An acidic protein surface poses a particular problem for a binder: carboxylates are well solvated, and covering them costs energy unless the lost water is replaced by hydrogen bonds or counter-charges. The site examined here, on the glycine cleavage system H protein of Aeriscardovia aeriphila, mixed such groups with exposed nonpolar side chains. All structures and binding effects described below were computed, and would need to be confirmed by experiment.

The target sequence was: MVNTPEHLHYTSAHAWLDRSTDPVVVGMTDYAQQQMGELVFIDLPSVGDEVVAGEQAAELESSKAVESFISPVSGTVAAVNSKLENQPELANRDPYGEGWLFKVNSTDADNPEPGLLDAQAYSELEQ

The starting design, a 63-residue minibinder, was: SLEDRIRAHYARYLSREQIEYLAESYAELIDELENGPAADPEANRAKIGAVKIRLAILRDLLQ

The predicted pose of the binder on its target:
Amino acid sequence: MVNTPEHLHYTSAHAWLDRSTDPVVVGMTDYAQQQMGELVFIDLPSVGDEVVAGEQAAELESSKAVESFISPVSGTVAAVNSKLENQPELANRDPYGEGWLFKVNSTDADNPEPGLLDAQAYSELEQ
Amino acid sequence: SLEDRIRAHYARYLSREQIEYLAESYAELIDELENGPAADPEANRAKIGAVKIRLAILRDLLQ
């Protein structure tokens, strides 16, 4: 079924972030990858780019959808998952592990975004 | 540009059969988006435009 790890935080735009790391790690939820279907292309930001919480930071493309990925956090992109260039399906197979999208040096590290959801709240949104 | 990155990706990583399948899928998606209900018509038009750009690239690669 749909997995929603307890240790992560989530947004209503179906992003997850791991706030326990520095830089923080960002990706798409298991629910989101199920709705998208098999990904064929992920247009990631570049290292050094600025991202803004609530604004598009990446683009996700599958055989049945082209959707914006809305960043859950503001800051400077510290890393991108280069494996997704030739293996975008990693985001389908392991969305919370090998399917991570990018990492951010967050400007909000000490002040969480007001729209962040814990796993229970996010799971209720999906119901 | 985004279109250049998309074209480069399709050309590098997709087989001709996969390009054909994706082009058919995107033509169907455009029909669905144009003829179905839309909760946000402006967002729907933007999505149609994005898919149309991709379809054009796929068809160009097939020529």
């Amino acid at each position: 079924m749909v997995n929603t790890p307890e240790h992560l935080h989530y947004t209503s735009a179906h992003a997850w972030l791991d706030r326990s790391t520095d830089p923080v790690v960002v990706g798409m939820t298991d629910y989101a990858q199920q709705q998208m279907g098999e990904l064929v292309f992920i247009d990631l930001p570049s290292v050094g780019d600025e991202v803004v919480a609530g604004e598009q930071a990446a683009e996700l493309e599958s055989s049945k959808a082209v959707e914006s990925f809305i960043s859950p956090v503001s800051g400077t992109v510290a890393a991108v998952n280069s494996k997704l260039e030739n293996q975008p399906e990693l985001a389908n197979r392991d969305p919370y592990g090998e399917g991570w999208l990018f990492k951010v040096n967050s400007t909000d590290a000490d002040n969480p975004e007001p729209g962040l959801l814990d796993a229970q709240a996010y799971s209720e949104l999906e119901q | 540009s985004l279109e250049d990155r998309i074209r480069a990706h399709y050309a590098r990583y997709l087989s001709r059969e996969q390009i054909e399948y994706l082009a058919e899928s995107y033509a169907e998606l455009i029909d669905e988006l144009e003829n179905g209900p839309a909760a946000d018509p402006e967002a729907n038009r933007a999505k149609i435009g994005a898919v149309k750009i991709r379809l054009a690239i796929l068809r160009d690669l097939l020529q």

The binder's first helix lay against target V40, F41, D43, E61, E85 and N86. Its second met the target loop around S63, and its third faced the strand residues E59, E61, V66 and E67. Each mutant was made from, and compared with, the best design so far, termed the baseline.

The first mutant, L2M+R5K+L29Y, was predicted to be a worse binder. In the first helix, L2 had rested against target D43 while R5 formed a salt bridge with it; in the second, L29 had grazed target K64 and A65. The mutant could not be placed reliably on the target, and no single mutation could be blamed.

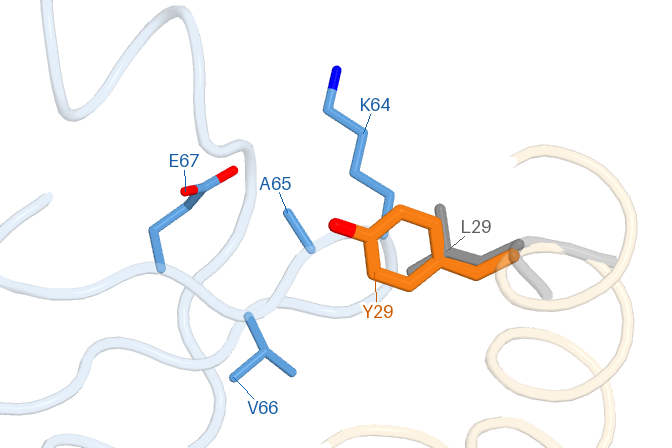
L29Y beside target K64, A65, V66 and E67, with the old side chain in gray, the new one in orange and target residues in blue. Here and below, any dashes link polar atoms that lie close in one sampled model; a bond that most other predictions lack is treated as absent in the text.

In the L2S variant, the binder's predicted hold was stronger. Serine gave up the leucine's contact with target D43 and made no lasting one of its own. Removing a greasy group from beside a carboxylate may have left the charge better solvated. L2S entered the baseline.

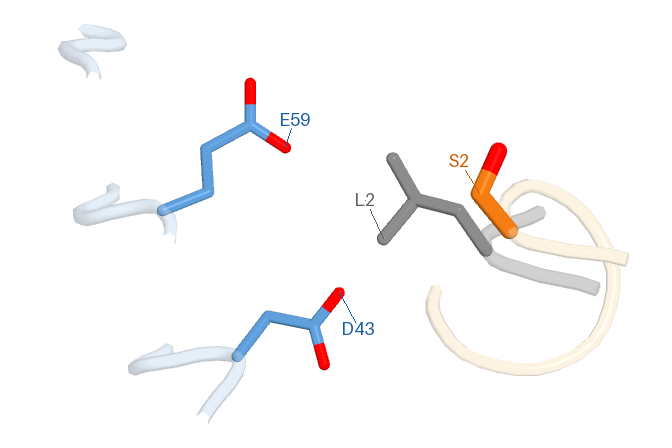
L2S near target D43 and E59.

The binder bearing H9E+Y26F was predicted to stick far worse than the baseline. H9 had hydrogen-bonded to the backbone of target V40 and lain against F41, while Y26 had bonded to target E61 and the S62 backbone. No dependable pose emerged. Adding negative charge near an acidic surface and removing a hydroxyl donor were both plausible causes.

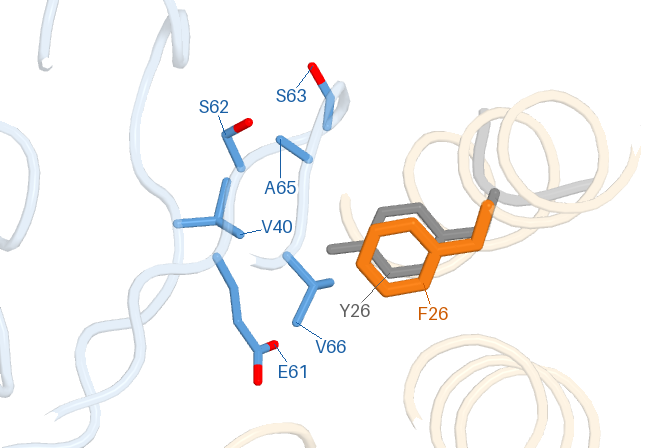
Y26F among target V40, E61, S62, S63, A65 and V66.

Once L29K+V51I was made, the modelled grip was far looser. L29 had leaned on target K64, and V51, in the third helix, on target V66. Like charges might have repelled at the former contact, or isoleucine crowded the latter, but the complex was too uncertain to say.

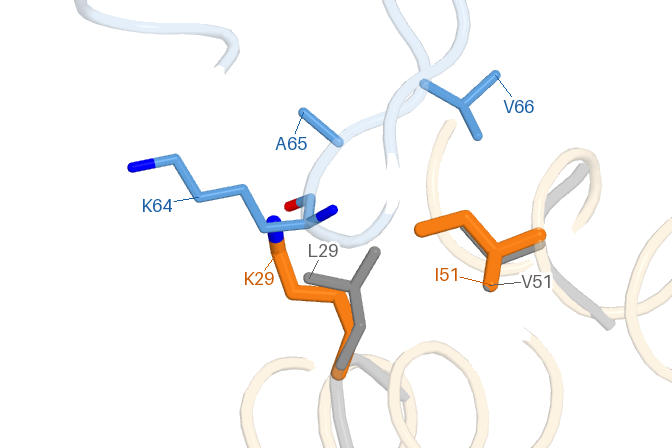
L29K+V51I laid onto the earlier design's pose, beside target K64, A65 and V66.

R5Y+Y13F+R54H gave a much worse predicted binder, with no credible placement. It removed the salt bridge from R5 to target D43, the hydroxyl with which Y13 could bond to target E85, and the salt bridges from R54 to target E59 and E61. Their separate costs were not resolved.

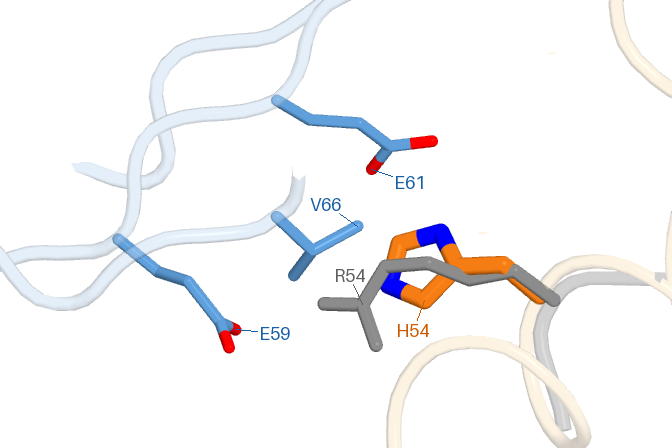
R54H laid onto the earlier design's pose, near target E59, E61 and V66.

In the variant carrying R54H alone, the computed hold was also far weaker. Arginine had reached from the third helix to pair with target E59 and E61 and cover V66. In this background, the shorter, largely neutral histidine apparently could not take over that role, and no reliable pose was found.

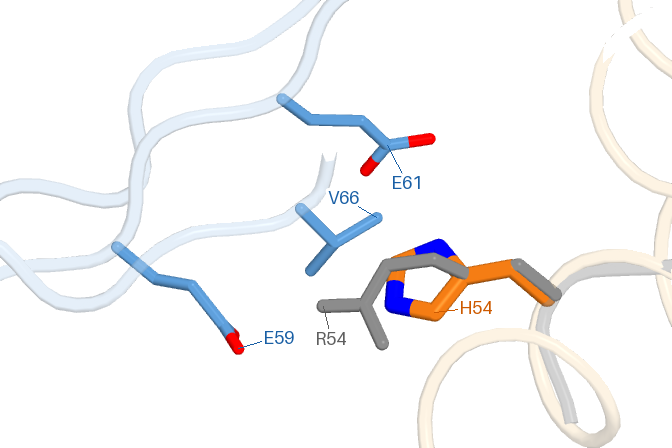
The single mutation R54H laid onto the earlier design's pose, with target E59, E61 and V66.

The binder bearing I6V+R12K was predicted to stick better than the baseline. Valine settled against target F41, which isoleucine had only brushed in the baseline model, and lysine turned a marginal contact with target E85 into a salt bridge. R5 also packed against target D43. Either mutation could have supplied the gain, and both were carried forward.

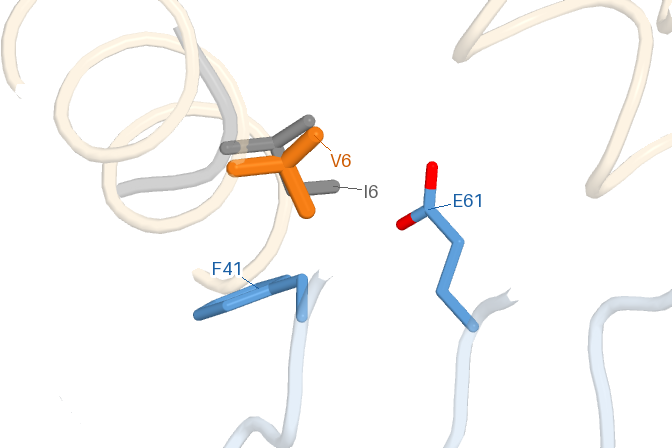
I6V beside target F41 and E61.

With V6R in place, the expected grip was far looser. Arginine retained the contact with target F41 and added salt bridges to D43, E59 and E61. However, K12 lost its bridge to target E85, and R5 and Y10 lost their packing on target D43 and E61. The long, charged side chain seemed to disturb its neighbours in a space better suited to a compact hydrophobe.

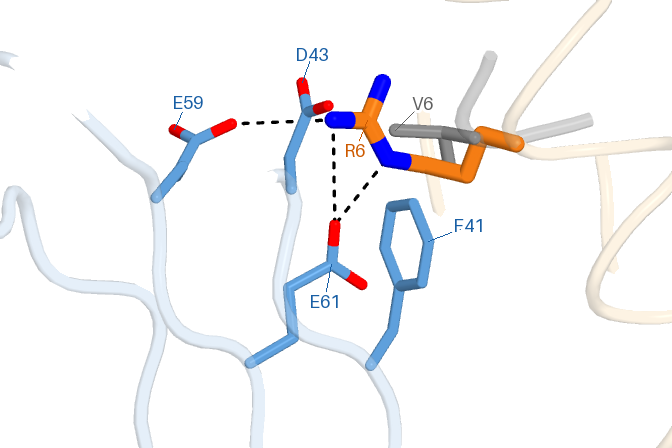
V6R with target F41, D43, E59 and E61.

L29S+R54I yielded a much worse predicted binder that could not be positioned with confidence. L29 had been only lightly engaged with target K64 and A65, whereas isoleucine at 54 offered no polar partner for target E59 and E61. The latter seemed the likelier cause, although it was not isolated.

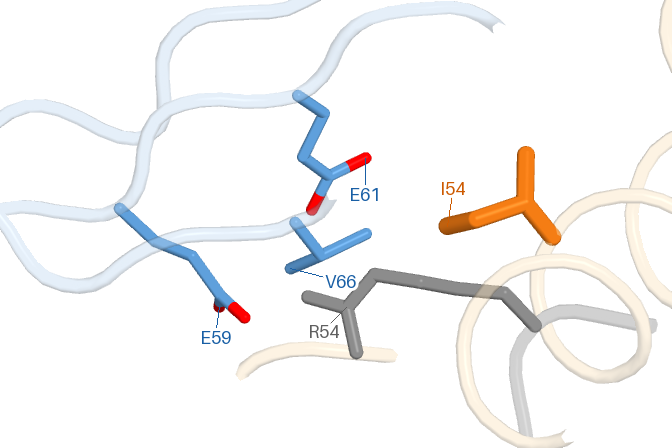
R54I facing target E59, E61 and V66.

In the H9Y+K12H variant, the predicted hold was weaker. Tyrosine preserved the contacts with target V40 and F41 and also bonded to the E85 backbone, but histidine at 12 lost the salt bridge to that glutamate. Binder Y10 and Y26 also ceased to pack on target E61, suggesting a shift in fit.

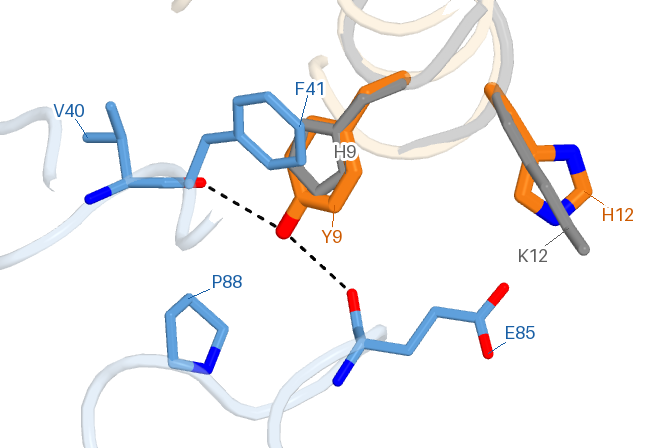
H9Y+K12H near target V40, F41, E85 and P88.

The binder bearing H9Q+Y10N+R54M was computed to stick far worse than the baseline, and its placement was unresolved. Besides replacing the histidine beside target V40 and F41, the mutations changed Y10 and R54, which had both packed on target E61 and paired with its carboxylate. Asparagine may have been too short to do so, and methionine had no donor.

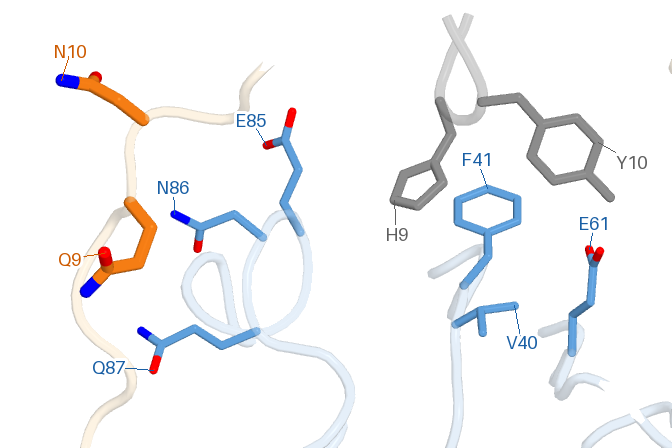
H9Q+Y10N laid onto the earlier design's pose, near target V40, F41, E61, E85 and N86.

Once Y26H was made, the predicted grip was far tighter. Histidine kept the hydrogen bond to target E61 and the packing on E61 and S63, while giving up the bond to the S62 backbone. Binder L22 now met target V40, and L29 met target A65. A smaller ring that remained a donor probably let the second helix sit closer. Y26H joined the baseline.

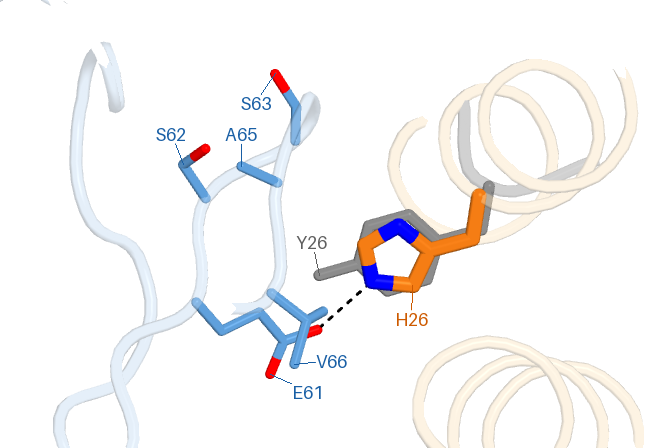
Y26H among target E61, S62, S63, A65 and V66.

H9Q on its own made a far worse predicted binder. Glutamine still lay against target F41, but bonded to the backbone of E85 instead of V40. The polar contacts of binder K12 and Y13 with target E85 disappeared, which suggested that the bond to V40 helped align the first helix.

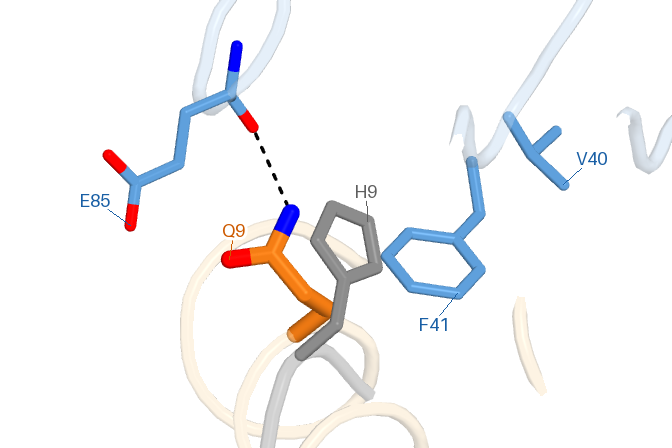
H9Q with target V40, F41 and E85.

In the R5Q+Y13H+K47E variant, the modelled hold was much weaker, and no trustworthy complex was obtained. The mutations removed the charge facing target D43, shortened the ring that had met target E85 and N86, and placed an acid where K47 had bridged to target E67. Repulsion there was plausible but was not tested separately.

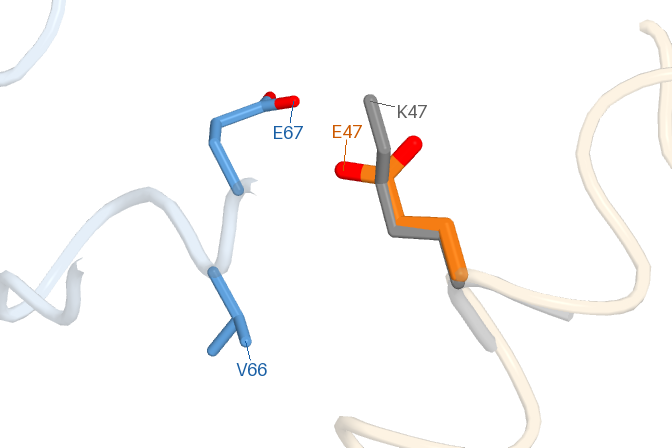
K47E laid onto the earlier design's pose, beside target V66 and E67.

The binder bearing only R5Y was expected to stick far worse than the baseline. Tyrosine packed on target F41 and abandoned the salt bridge to D43, while K12 and Y13 again lost their polar contacts with target E85. The arginine thus appeared to anchor the first helix in a way that aromatic packing could not.

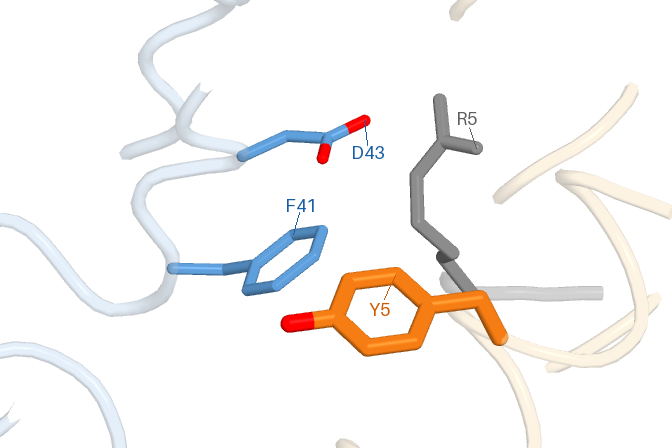
R5Y near target F41 and D43.

Once V6I+I53V+R54H was made, the computed grip was tighter, and all three mutations were retained. The restored isoleucine packed on target F41, and position 53 made no persistent target contact before or after. H54 replaced the arginine's salt bridges with hydrogen bonds to target E59 and E61, and packed on these and V66. Since R54H had been strongly unfavourable earlier, its effect appeared to depend on context. Y26H, which also met target E61, might have brought the shorter side chain within reach, but R12K and I53V were also new since that attempt.

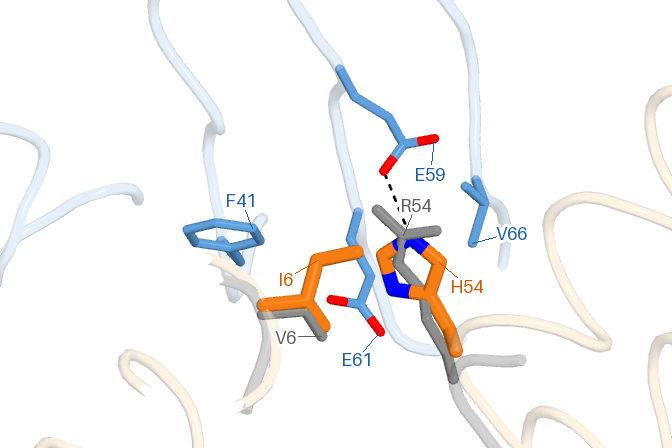
R54H and V6I with target F41, E59, E61 and V66.

H9Y alone gave a worse predicted binder. As before, tyrosine maintained the contacts with target V40 and F41 and added a bond to the E85 backbone, while R5 lost its packing on target D43. The larger ring may have displaced the helix, though the contacts explained the decline only weakly.

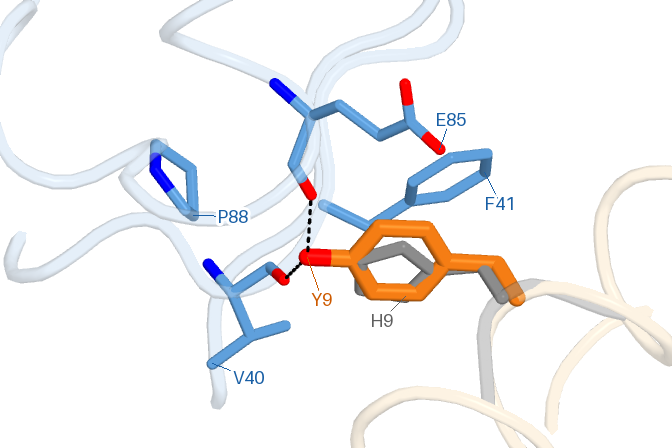
H9Y beside target V40, F41, E85 and P88.

In the K47Y variant, the predicted hold was far weaker, and the binder had no well-defined position. Lysine had formed a salt bridge from the third helix to target E67. As no other residue changed, the result suggested that this charge pair mattered, although tyrosine's bulk could also have contributed.

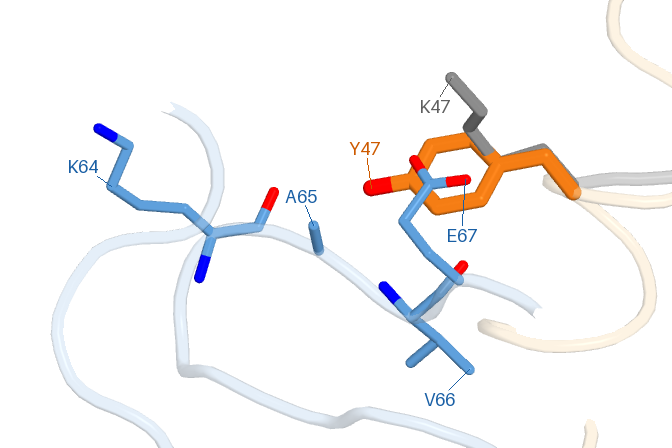
K47Y laid onto the earlier design's pose, near target K64, A65, V66 and E67.

The binder bearing L29Y+V51F was predicted to stick far worse than the baseline. Large rings replaced the leucine skimming target K64 and A65 and the valine resting on target V66. Crowding was a reasonable inference, but without a reliable pose it could not be traced to either position.

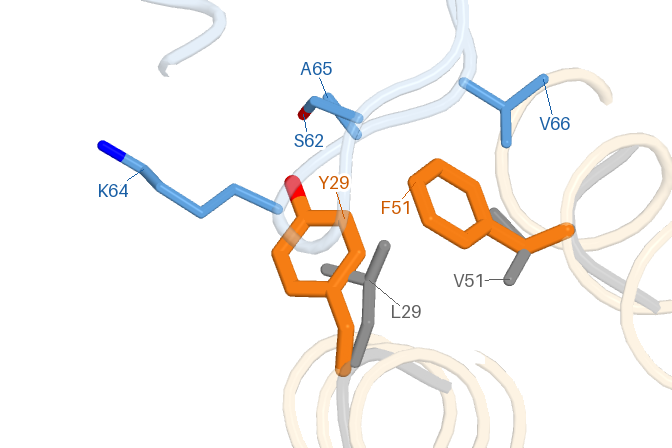
V51F+L29Y laid onto the earlier design's pose, with target S62, K64, A65 and V66.

The best design overall therefore differed from the start by L2S+R12K+Y26H+I53V+R54H. It was predicted to bind far better than the starting design, and its interface was modelled with confidence.

Its sequence was: SSEDRIRAHYAKYLSREQIEYLAESHAELIDELENGPAADPEANRAKIGAVKVHLAILRDLLQ

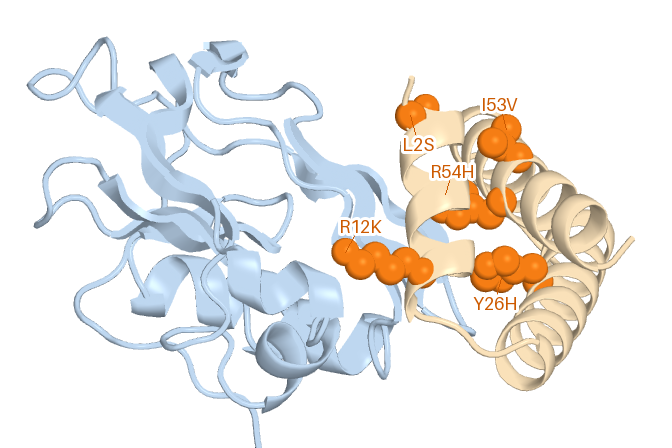
The final complex, with the target in pale blue, the binder in pale orange and the side chains that differ from the start as orange spheres.

Taken together, the predictions favoured positive charges around the site, with binder R5 opposite target D43, K47 opposite E67 and, less certainly, K12 opposite E85. Target E61 was best served by rings able to donate hydrogen bonds, namely binder Y10, H26 and H54, although position 54 accepted histidine only in the later background and arginine served before that. Histidine was preferred at binder position 9, against target F41 and the V40 backbone, and Y13 was retained beside target E85 and N86. Compact aliphatic residues at binder positions 6 and 51 suited target F41 and V66, and a small polar residue was preferred to leucine at position 2. The predictions disfavoured tyrosine in place of R5 or K47, arginine at position 6, and glutamine or tyrosine at position 9. Evidence from combined mutations also argued against acids facing this surface, nonpolar residues at 26 or 54, and added bulk at 29 and 51.